# Substitutions in a minibinder against GABARAP

Target, gamma-aminobutyric acid receptor-associated protein (GABARAP): MKWAYKDENPFERRLAEGKKIRNKYPDRIPVIVEKHPTSRLKDLDKKKYLVPSDLTVGQFYFLIRKRIQLRPEESLFFFVNNVIPQTMTTMGQLYRDHFEEDLFLYIAYNDESVYGS

Starting design, an 80-residue minibinder: GEEDLSPEQLAVFRRMKRELRRNRRRELRAARAAGASEAELQAIRAKYRQMKVEAVEDIKEGWVFEGGDDEEDDDEDDDQ

A model of the two together, with the target as the first chain:
Amino acid sequence: MKWAYKDENPFERRLAEGKKIRNKYPDRIPVIVEKHPTSRLKDLDKKKYLVPSDLTVGQFYFLIRKRIQLRPEESLFFFVNNVIPQTMTTMGQLYRDHFEEDLFLYIAYNDESVYGS
Amino acid sequence: GEEDLSPEQLAVFRRMKRELRRNRRRELRAARAAGASEAELQAIRAKYRQMKVEAVEDIKEGWVFEGGDDEEDDDEDDDQ
Repeated sequence: MKWAYKDENPFERRLAEGKKIRNKYPDRIPVIVEKHPTSRLKDLDKKKYLVPSDLTVGQFYFLIRKRIQLRPEESLFFFVNNVIPQTMTTMGQLYRDHFEEDLFLYIAYNDESVYGS
Repeated sequence: GEEDLSPEQLAVFRRMKRELRRNRRRELRAARAAGASEAELQAIRAKYRQMKVEAVEDIKEGWVFEGGDDEEDDDEDDDQ
């Protein structure tokens, strides 16, 4: 996965932002959400999200689906460290297991569930 | 200020304000139960006023506050 946020912001800057936002909003999870580069889906206009720790993957899936205005026939899949997370997993649980050194959780979205062949 | 926010950003800001107000009320209640002084209570209120100011800037910097808050009635400002 190639993250625009990482390309545009050196690690030191991302870490500083992560520390600041975690201090300001300790009950929220800072998430970077980006489209997988090979996906035909619309890009989100914003990359940086603060979500409640108790928000489930399924609830977040619904929010992102609405933001990119998916048609009913269009598929949406989330990836965290290249694995599709369980619908019932919370953002807090994902964060504890997958936060990166810059203190962000990274979620990619795609219209395909597997890089297939 | 908040006058510079788009309609979508204002909707986000309103949800954030409700969340901050709810959290402030909870924190003040807990502090009073623990015997907090008036100075300690005022420090809590000041903290939340600052968080509200900072949230406008965070929204302008492209942060999105999603989930966790639906349409709720006012929690009327209690004085404290």

Every structure and binding outcome here comes from computation; nothing has been measured.

The site spans a target strand carrying Lys48, Tyr49 and Leu50, a helix carrying Glu17, Ile21 and Lys24, and the stretch from Tyr25 to Arg28. In the starting design, a short binder strand pairs with the backbone of target Lys48 and Leu50 through Val64 and Glu66. Just before it, binder Trp63 nestles among target Ile21, Pro30, Leu50 and Phe104 and hydrogen-bonds to Glu17. The binder's first helix reaches target Arg28, and its second lies against Lys24 and Tyr25. This design is the first lead.

## 1. G62D

G62D, in the binder loop leading into Trp63, gives a poorer predicted binder and is dropped. Gly62 only grazes target Lys46 and Lys48, whereas aspartate rests against Lys46 and forms a salt bridge with it. The added contact does not explain the loss. Glycine tolerates backbone angles that other residues resist, and this loop may need that freedom.

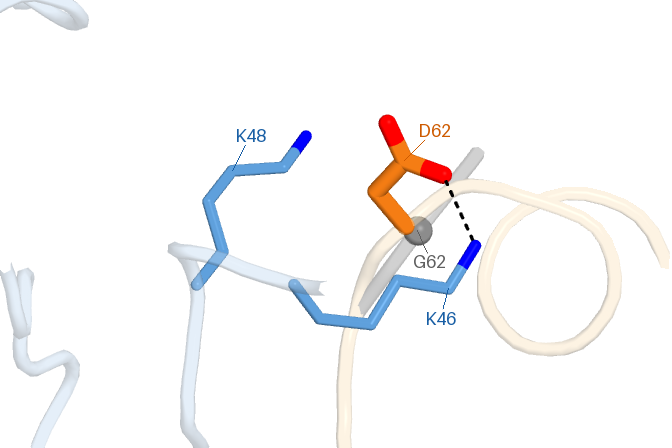
G62D beside target Lys46 and Lys48, with the old side chain in gray, the new one in orange and target residues in blue. Each close-up shows one of several predicted models, with close polar atoms joined by dashes; the text follows the consensus of the predictions, so the two can differ.

## 2. F65W

F65W, on the binder strand, leaves the prediction essentially unchanged, so Phe65 stays. Both rings lie against target Tyr25, Arg28 and Leu50. The site appears to have room for the larger indole, but the extra bulk finds no new partner.

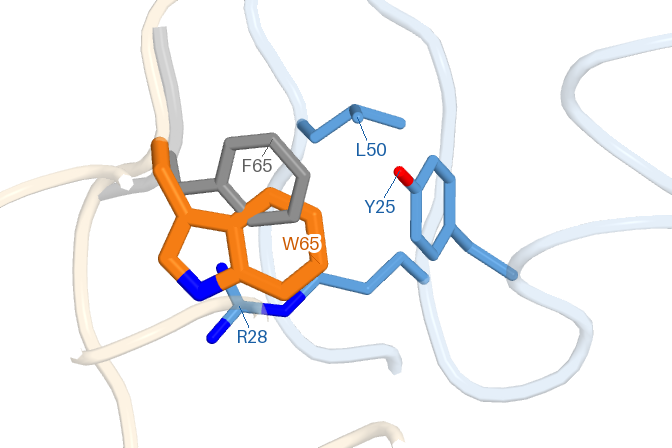
F65W with target Tyr25, Arg28 and Leu50.

## 3. A55F

With A55F in the binder's second helix, the variant comes out level with the current lead and is not kept. Alanine scarcely reaches target Tyr25, while phenylalanine sits against it. Binder Met16 also gains contact with target Arg28, and binder Asp58 with Lys24, yet the added packing brings no net predicted benefit.

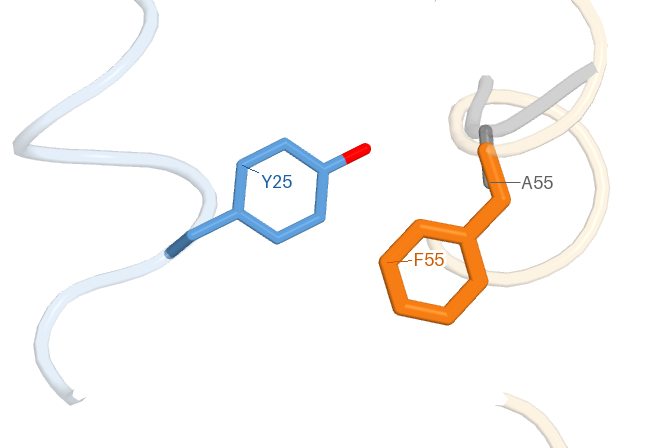
A55F next to target Tyr25.

## 4. D58V

The D58V variant, also in the second helix, comes out behind in the prediction and is set aside. Asp58 forms a salt bridge with target Lys24 and a hydrogen bond with Tyr25. Valine can make neither, offering only nonpolar contact with Ile21 and Tyr25. The backbone hydrogen bond from binder Gly67 to target Arg28 also disappears. Packing seems a poor exchange for the carboxylate's polar interactions.

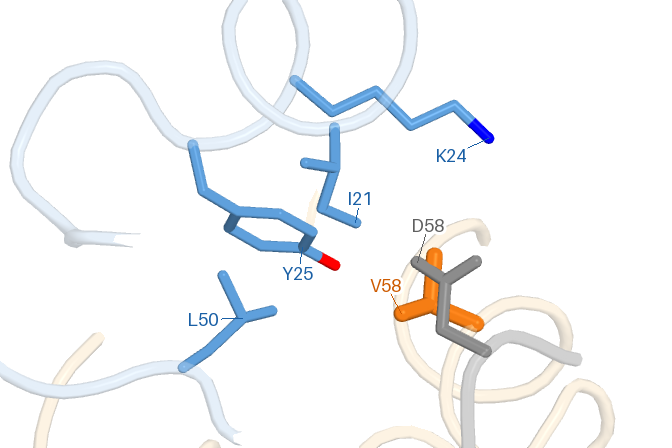
D58V among target Ile21, Lys24, Tyr25 and Leu50.

## 5. A55L

A55L yields a better predicted binder and becomes the current lead. Leucine settles against target Tyr25, which alanine only brushes. Elsewhere, binder Met16 meets target Arg28 and binder Glu66 meets Leu63, while binder Glu61 loses its backbone hydrogen bond to Lys48. Phenylalanine also reached Tyr25, without benefit, so shape probably matters: an aliphatic chain may fit here more comfortably than a rigid ring.

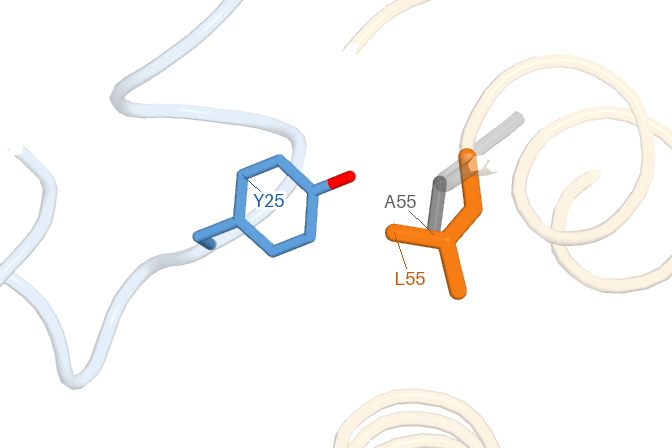
A55L next to target Tyr25.

## 6. M51Y

M51Y, one helical turn earlier, comes out ahead in the prediction and joins Leu55 in the current lead. Methionine and tyrosine both lie against target Lys24, and binder Glu19 now adds close packing with Arg28. The partner at position 51 is unchanged, so the contacts say little about the gain. A flat ring may give the lysine's long hydrocarbon stem a better surface.

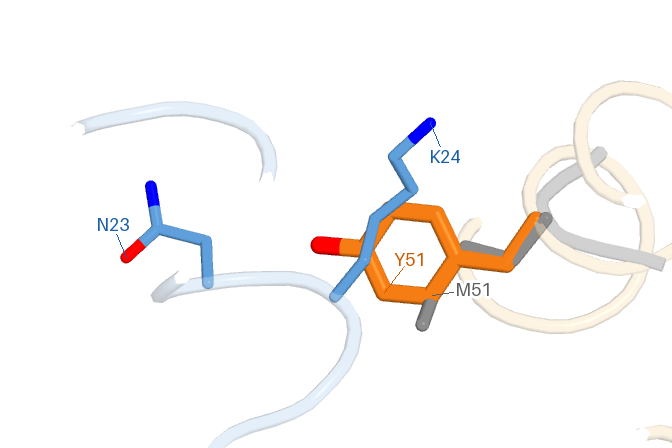
M51Y with target Asn23 and Lys24.

## 7. G62T

G62T falls behind the current lead in the prediction, and glycine is retained. Threonine presses against target Lys48 and Leu50, and the binder shifts on the target. New salt bridges join binder Glu8 to Arg67 and binder Arg22 to Asp27. However, binder Trp63 loses its hydrogen bond and packing with target Glu17, and binder Glu19 loses its packing with Arg28. With both aspartate and threonine trailing, the loop likely depends on glycine's small size or flexibility.

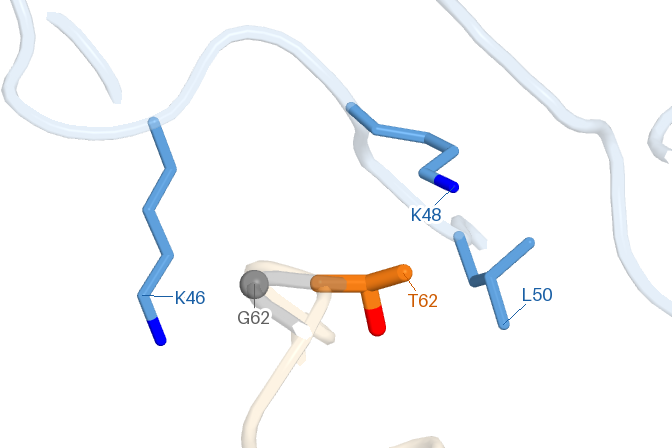
G62T near target Lys46, Lys48 and Leu50.

## 8. L55Q

The substitution L55Q makes a much poorer predicted binder and is discarded. Glutamine holds no lasting contact with the target, so leucine's packing against Tyr25 is gone. Binder Asp58 loses its hydrogen bond to that same tyrosine. A polar amide seems ill suited to covering the ring, and nonpolar support here may also help align the neighboring hydrogen bond.

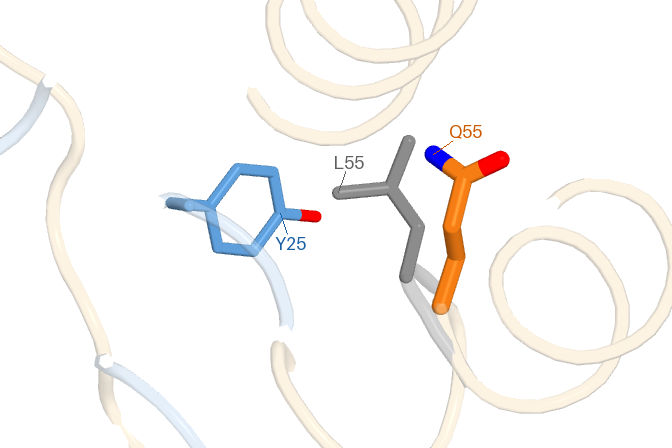
L55Q next to target Tyr25.

## 9. E19W

E19W, in the binder's first helix, comes out far behind in the prediction, so Glu19 stays. The glutamate lies along target Arg28 and forms a salt bridge with it. Tryptophan gives up that arginine and contacts Tyr25, Pro26 and Asp27 instead. The lost charge pair is a likely cause, although the ring's bulk could contribute.

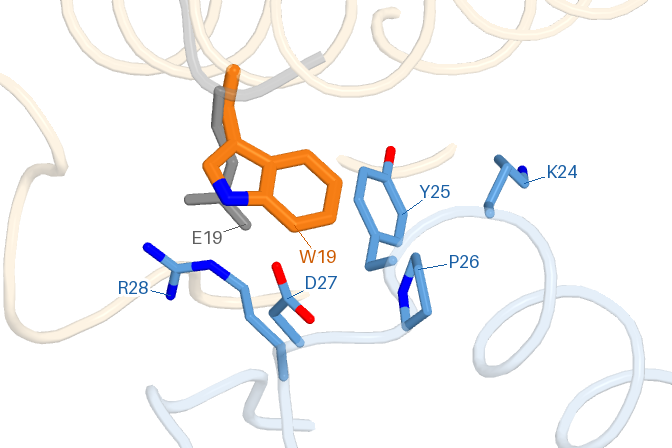
E19W with target Lys24, Tyr25, Pro26, Asp27 and Arg28.

## 10. E54D

Shortening an acid in the second helix, E54D, produces a poorer predicted binder that is not carried forward. Glu54 forms a salt bridge with target Lys24, whereas aspartate makes only glancing contact. The charge is the same but the chain is one methylene shorter, which suggests that reach matters.

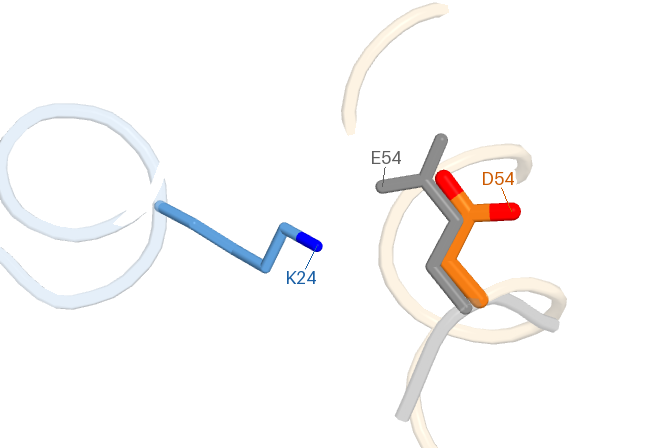
E54D beside target Lys24.

## 11. E54V

At the same position, E54V lands far behind the current lead in the prediction and is dropped. Valine hardly meets target Lys24 and cannot form the salt bridge. Binder Tyr51 gains a hydrogen bond to target Asn23, but binder Leu55 loses its contact with Tyr25. Valine lacks both charge and reach, and its branching is unfavorable in helices, which may explain a larger setback than with aspartate.

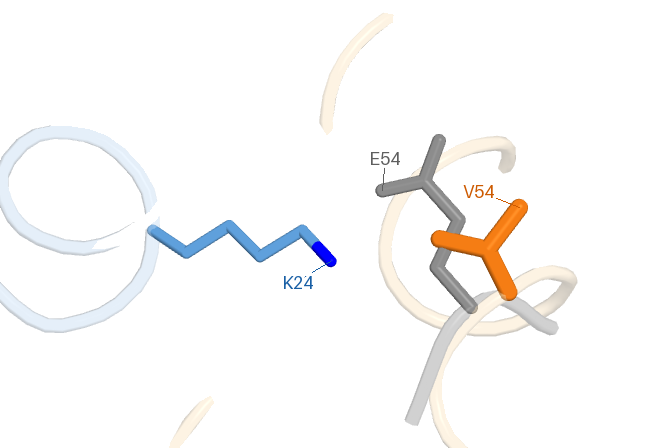
E54V beside target Lys24.

## 12. F13V

F13V, in the first helix, is a better predicted binder and takes over as the current lead, keeping Tyr51 and Leu55. Neither phenylalanine nor valine stays in contact with the target here. The only interface change is the return of the backbone hydrogen bond between binder Glu61 and target Lys48. The effect is presumably indirect, perhaps through how the binder's helices settle together.

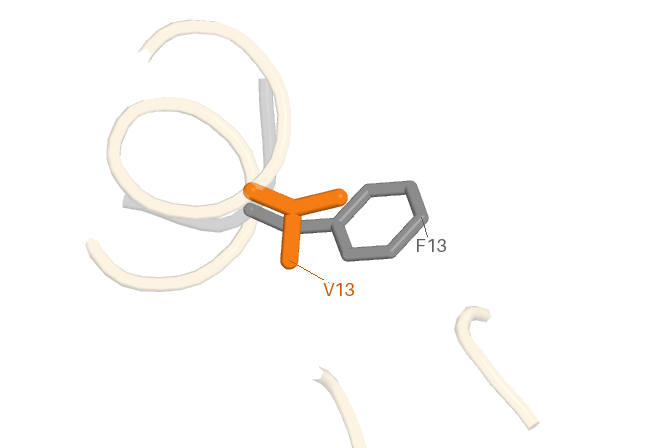
F13V, with no target residue close enough to be drawn.

## 13. D58M

D58M comes out behind in the prediction, leaving the current lead in place. Like valine, methionine contacts target Ile21 and Tyr25 but forfeits the salt bridge to Lys24 and the hydrogen bond to Tyr25. Binder Glu54 also stops packing against Lys24, and binder Glu61 loses its backbone bond to Lys48. Short and long nonpolar chains both trail aspartate, pointing to its polar interactions as the useful feature.

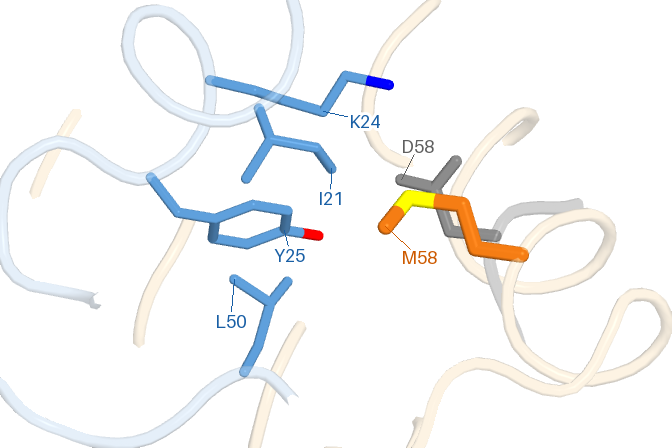
D58M among target Ile21, Lys24, Tyr25 and Leu50.

## 14. G68D

G68D, in the loop after the binder strand, makes no appreciable difference to the prediction and is not adopted. Gly68 skims target Arg28 and Pro52, while aspartate finds no stable partner despite the nearby arginine. Binder Gly67 loses its backbone hydrogen bond to Arg28, apparently at little cost.

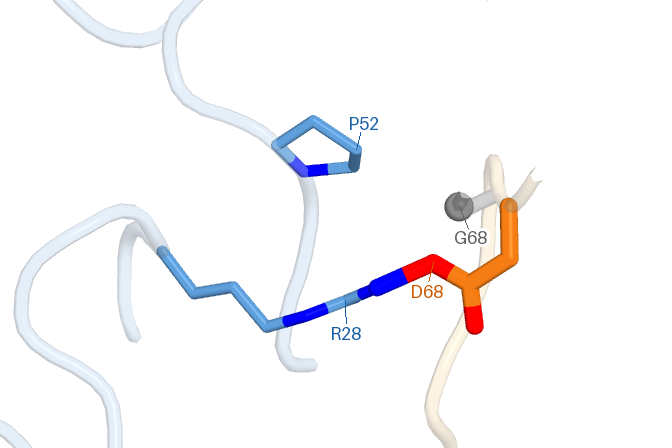
G68D near target Arg28 and Pro52.

## 15. E66K

The charge reversal E66K, on the binder strand, ties with the current lead in the prediction, and Glu66 stays. Lysine replaces a salt bridge to target Arg67 with a potentially repulsive pairing of positive charges. It preserves the backbone hydrogen bonds to Arg28 and Leu50 and the contact with Leu63. The salt bridge evidently adds little, perhaps because these flexible side chains can turn toward solvent.

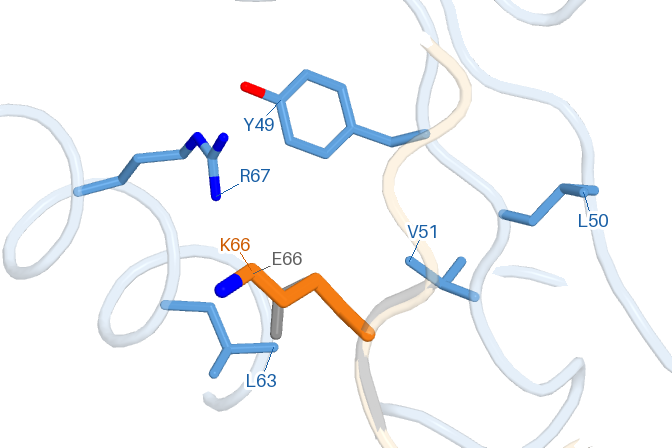
E66K with target Tyr49, Leu50, Val51, Leu63 and Arg67.

## 16. E61M

With E61M, at the end of the second helix, predicted binding holds steady, and the substitution is not kept. Methionine removes a negative charge close to target Glu17 and retains the backbone hydrogen bond to Lys48. Any repulsion between the glutamates seems too weak to matter.

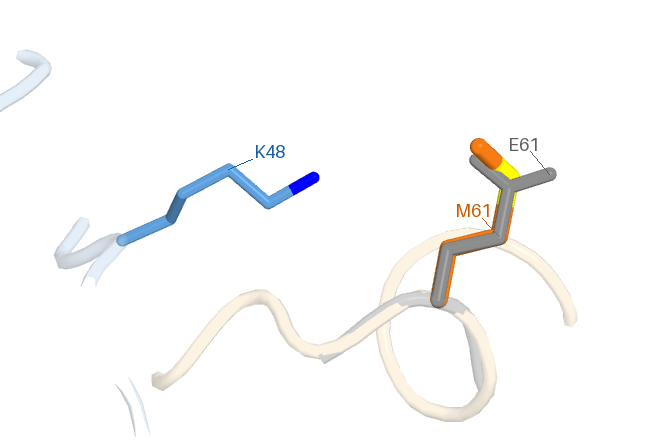
E61M beside target Lys48.

## 17. E66P

E66P comes out neither ahead nor behind in the prediction, so the current lead stands. Proline has no amide hydrogen to donate, and the backbone pairing with target Leu50 goes at this position, along with the Arg67 salt bridge. The backbone hydrogen bond to Arg28 survives, and the ring lies against Val51 and Leu63. That packing may offset the losses.

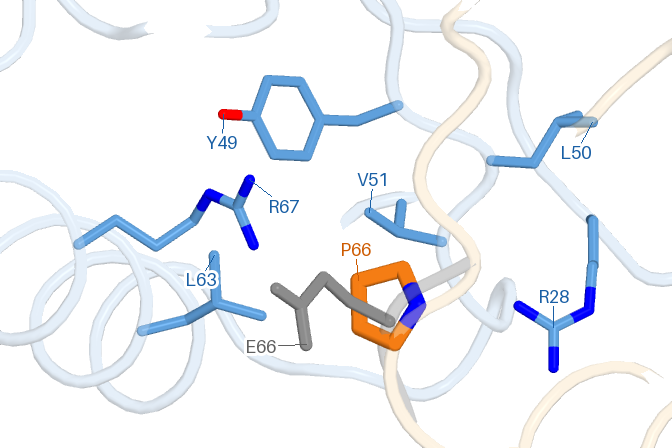
E66P with target Arg28, Tyr49, Leu50, Val51, Leu63 and Arg67.

## 18. L55M

The L55M variant is about as good a predicted binder as the current lead, which keeps leucine. Methionine rests against target Tyr25 much as leucine does. Alongside the alanine, phenylalanine and glutamine results, this suggests a preference for a medium-sized, nonpolar, non-aromatic chain.

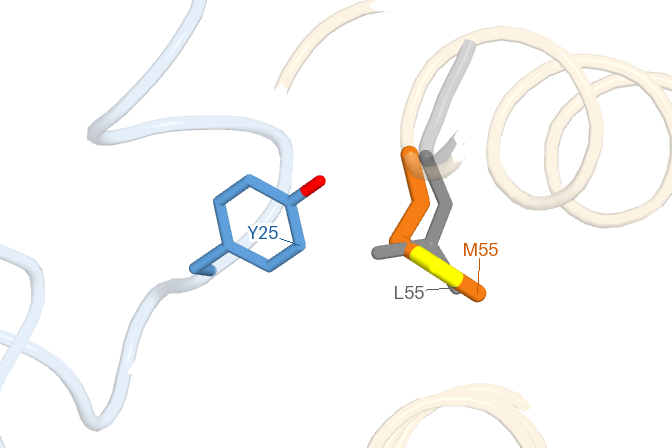
L55M next to target Tyr25.

## The final design

The best design overall is the lead from variant 12, carrying F13V, M51Y and A55L. It is a much better predicted binder than the starting design, and its interface is modelled with confidence.

Final sequence: GEEDLSPEQLAVVRRMKRELRRNRRRELRAARAAGASEAELQAIRAKYRQYKVELVEDIKEGWVFEGGDDEEDDDEDDDQ

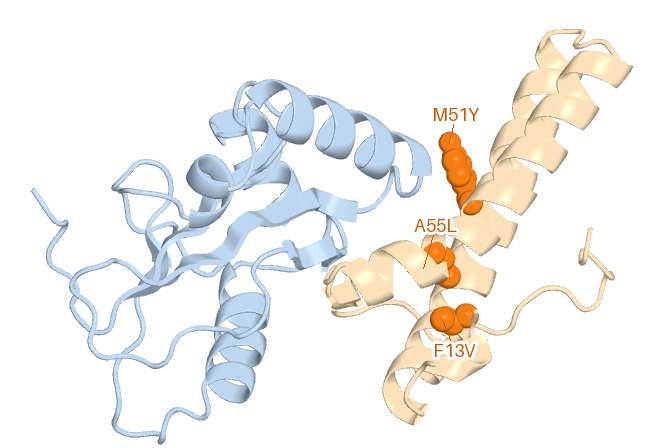
The whole final complex, with the target in pale blue, the binder in pale orange and side chains that differ from the start as orange spheres.

## What this target wants from a binder

The modelled interface centers on binder Trp63, set among target Ile21, Pro30, Leu50 and Phe104, and on Val64, which pairs with the target strand. Neither was varied, so their importance is inferred from structure alone. Beside them, phenylalanine and tryptophan serve equally at binder position 65.

Around target Lys24, Tyr25 and Arg28, the predictions favor well-placed acids alongside nonpolar packing. Binder Glu19 pairs with Arg28, Glu54 reaches Lys24, and Asp58 engages both Lys24 and Tyr25. Leucine or methionine at binder position 55 suits target Tyr25, and tyrosine at 51 is preferred to methionine against Lys24. Glycine is favored at 62, and valine over phenylalanine at 13, away from the interface. Binder positions 61, 66 and 68 tolerate the substitutions tried.

The predictions disfavor trading the acids at binder positions 19, 54 and 58 for hydrophobic residues, shortening Glu54, placing a polar amide at 55, or adding a side chain at 62, even one that makes new contacts.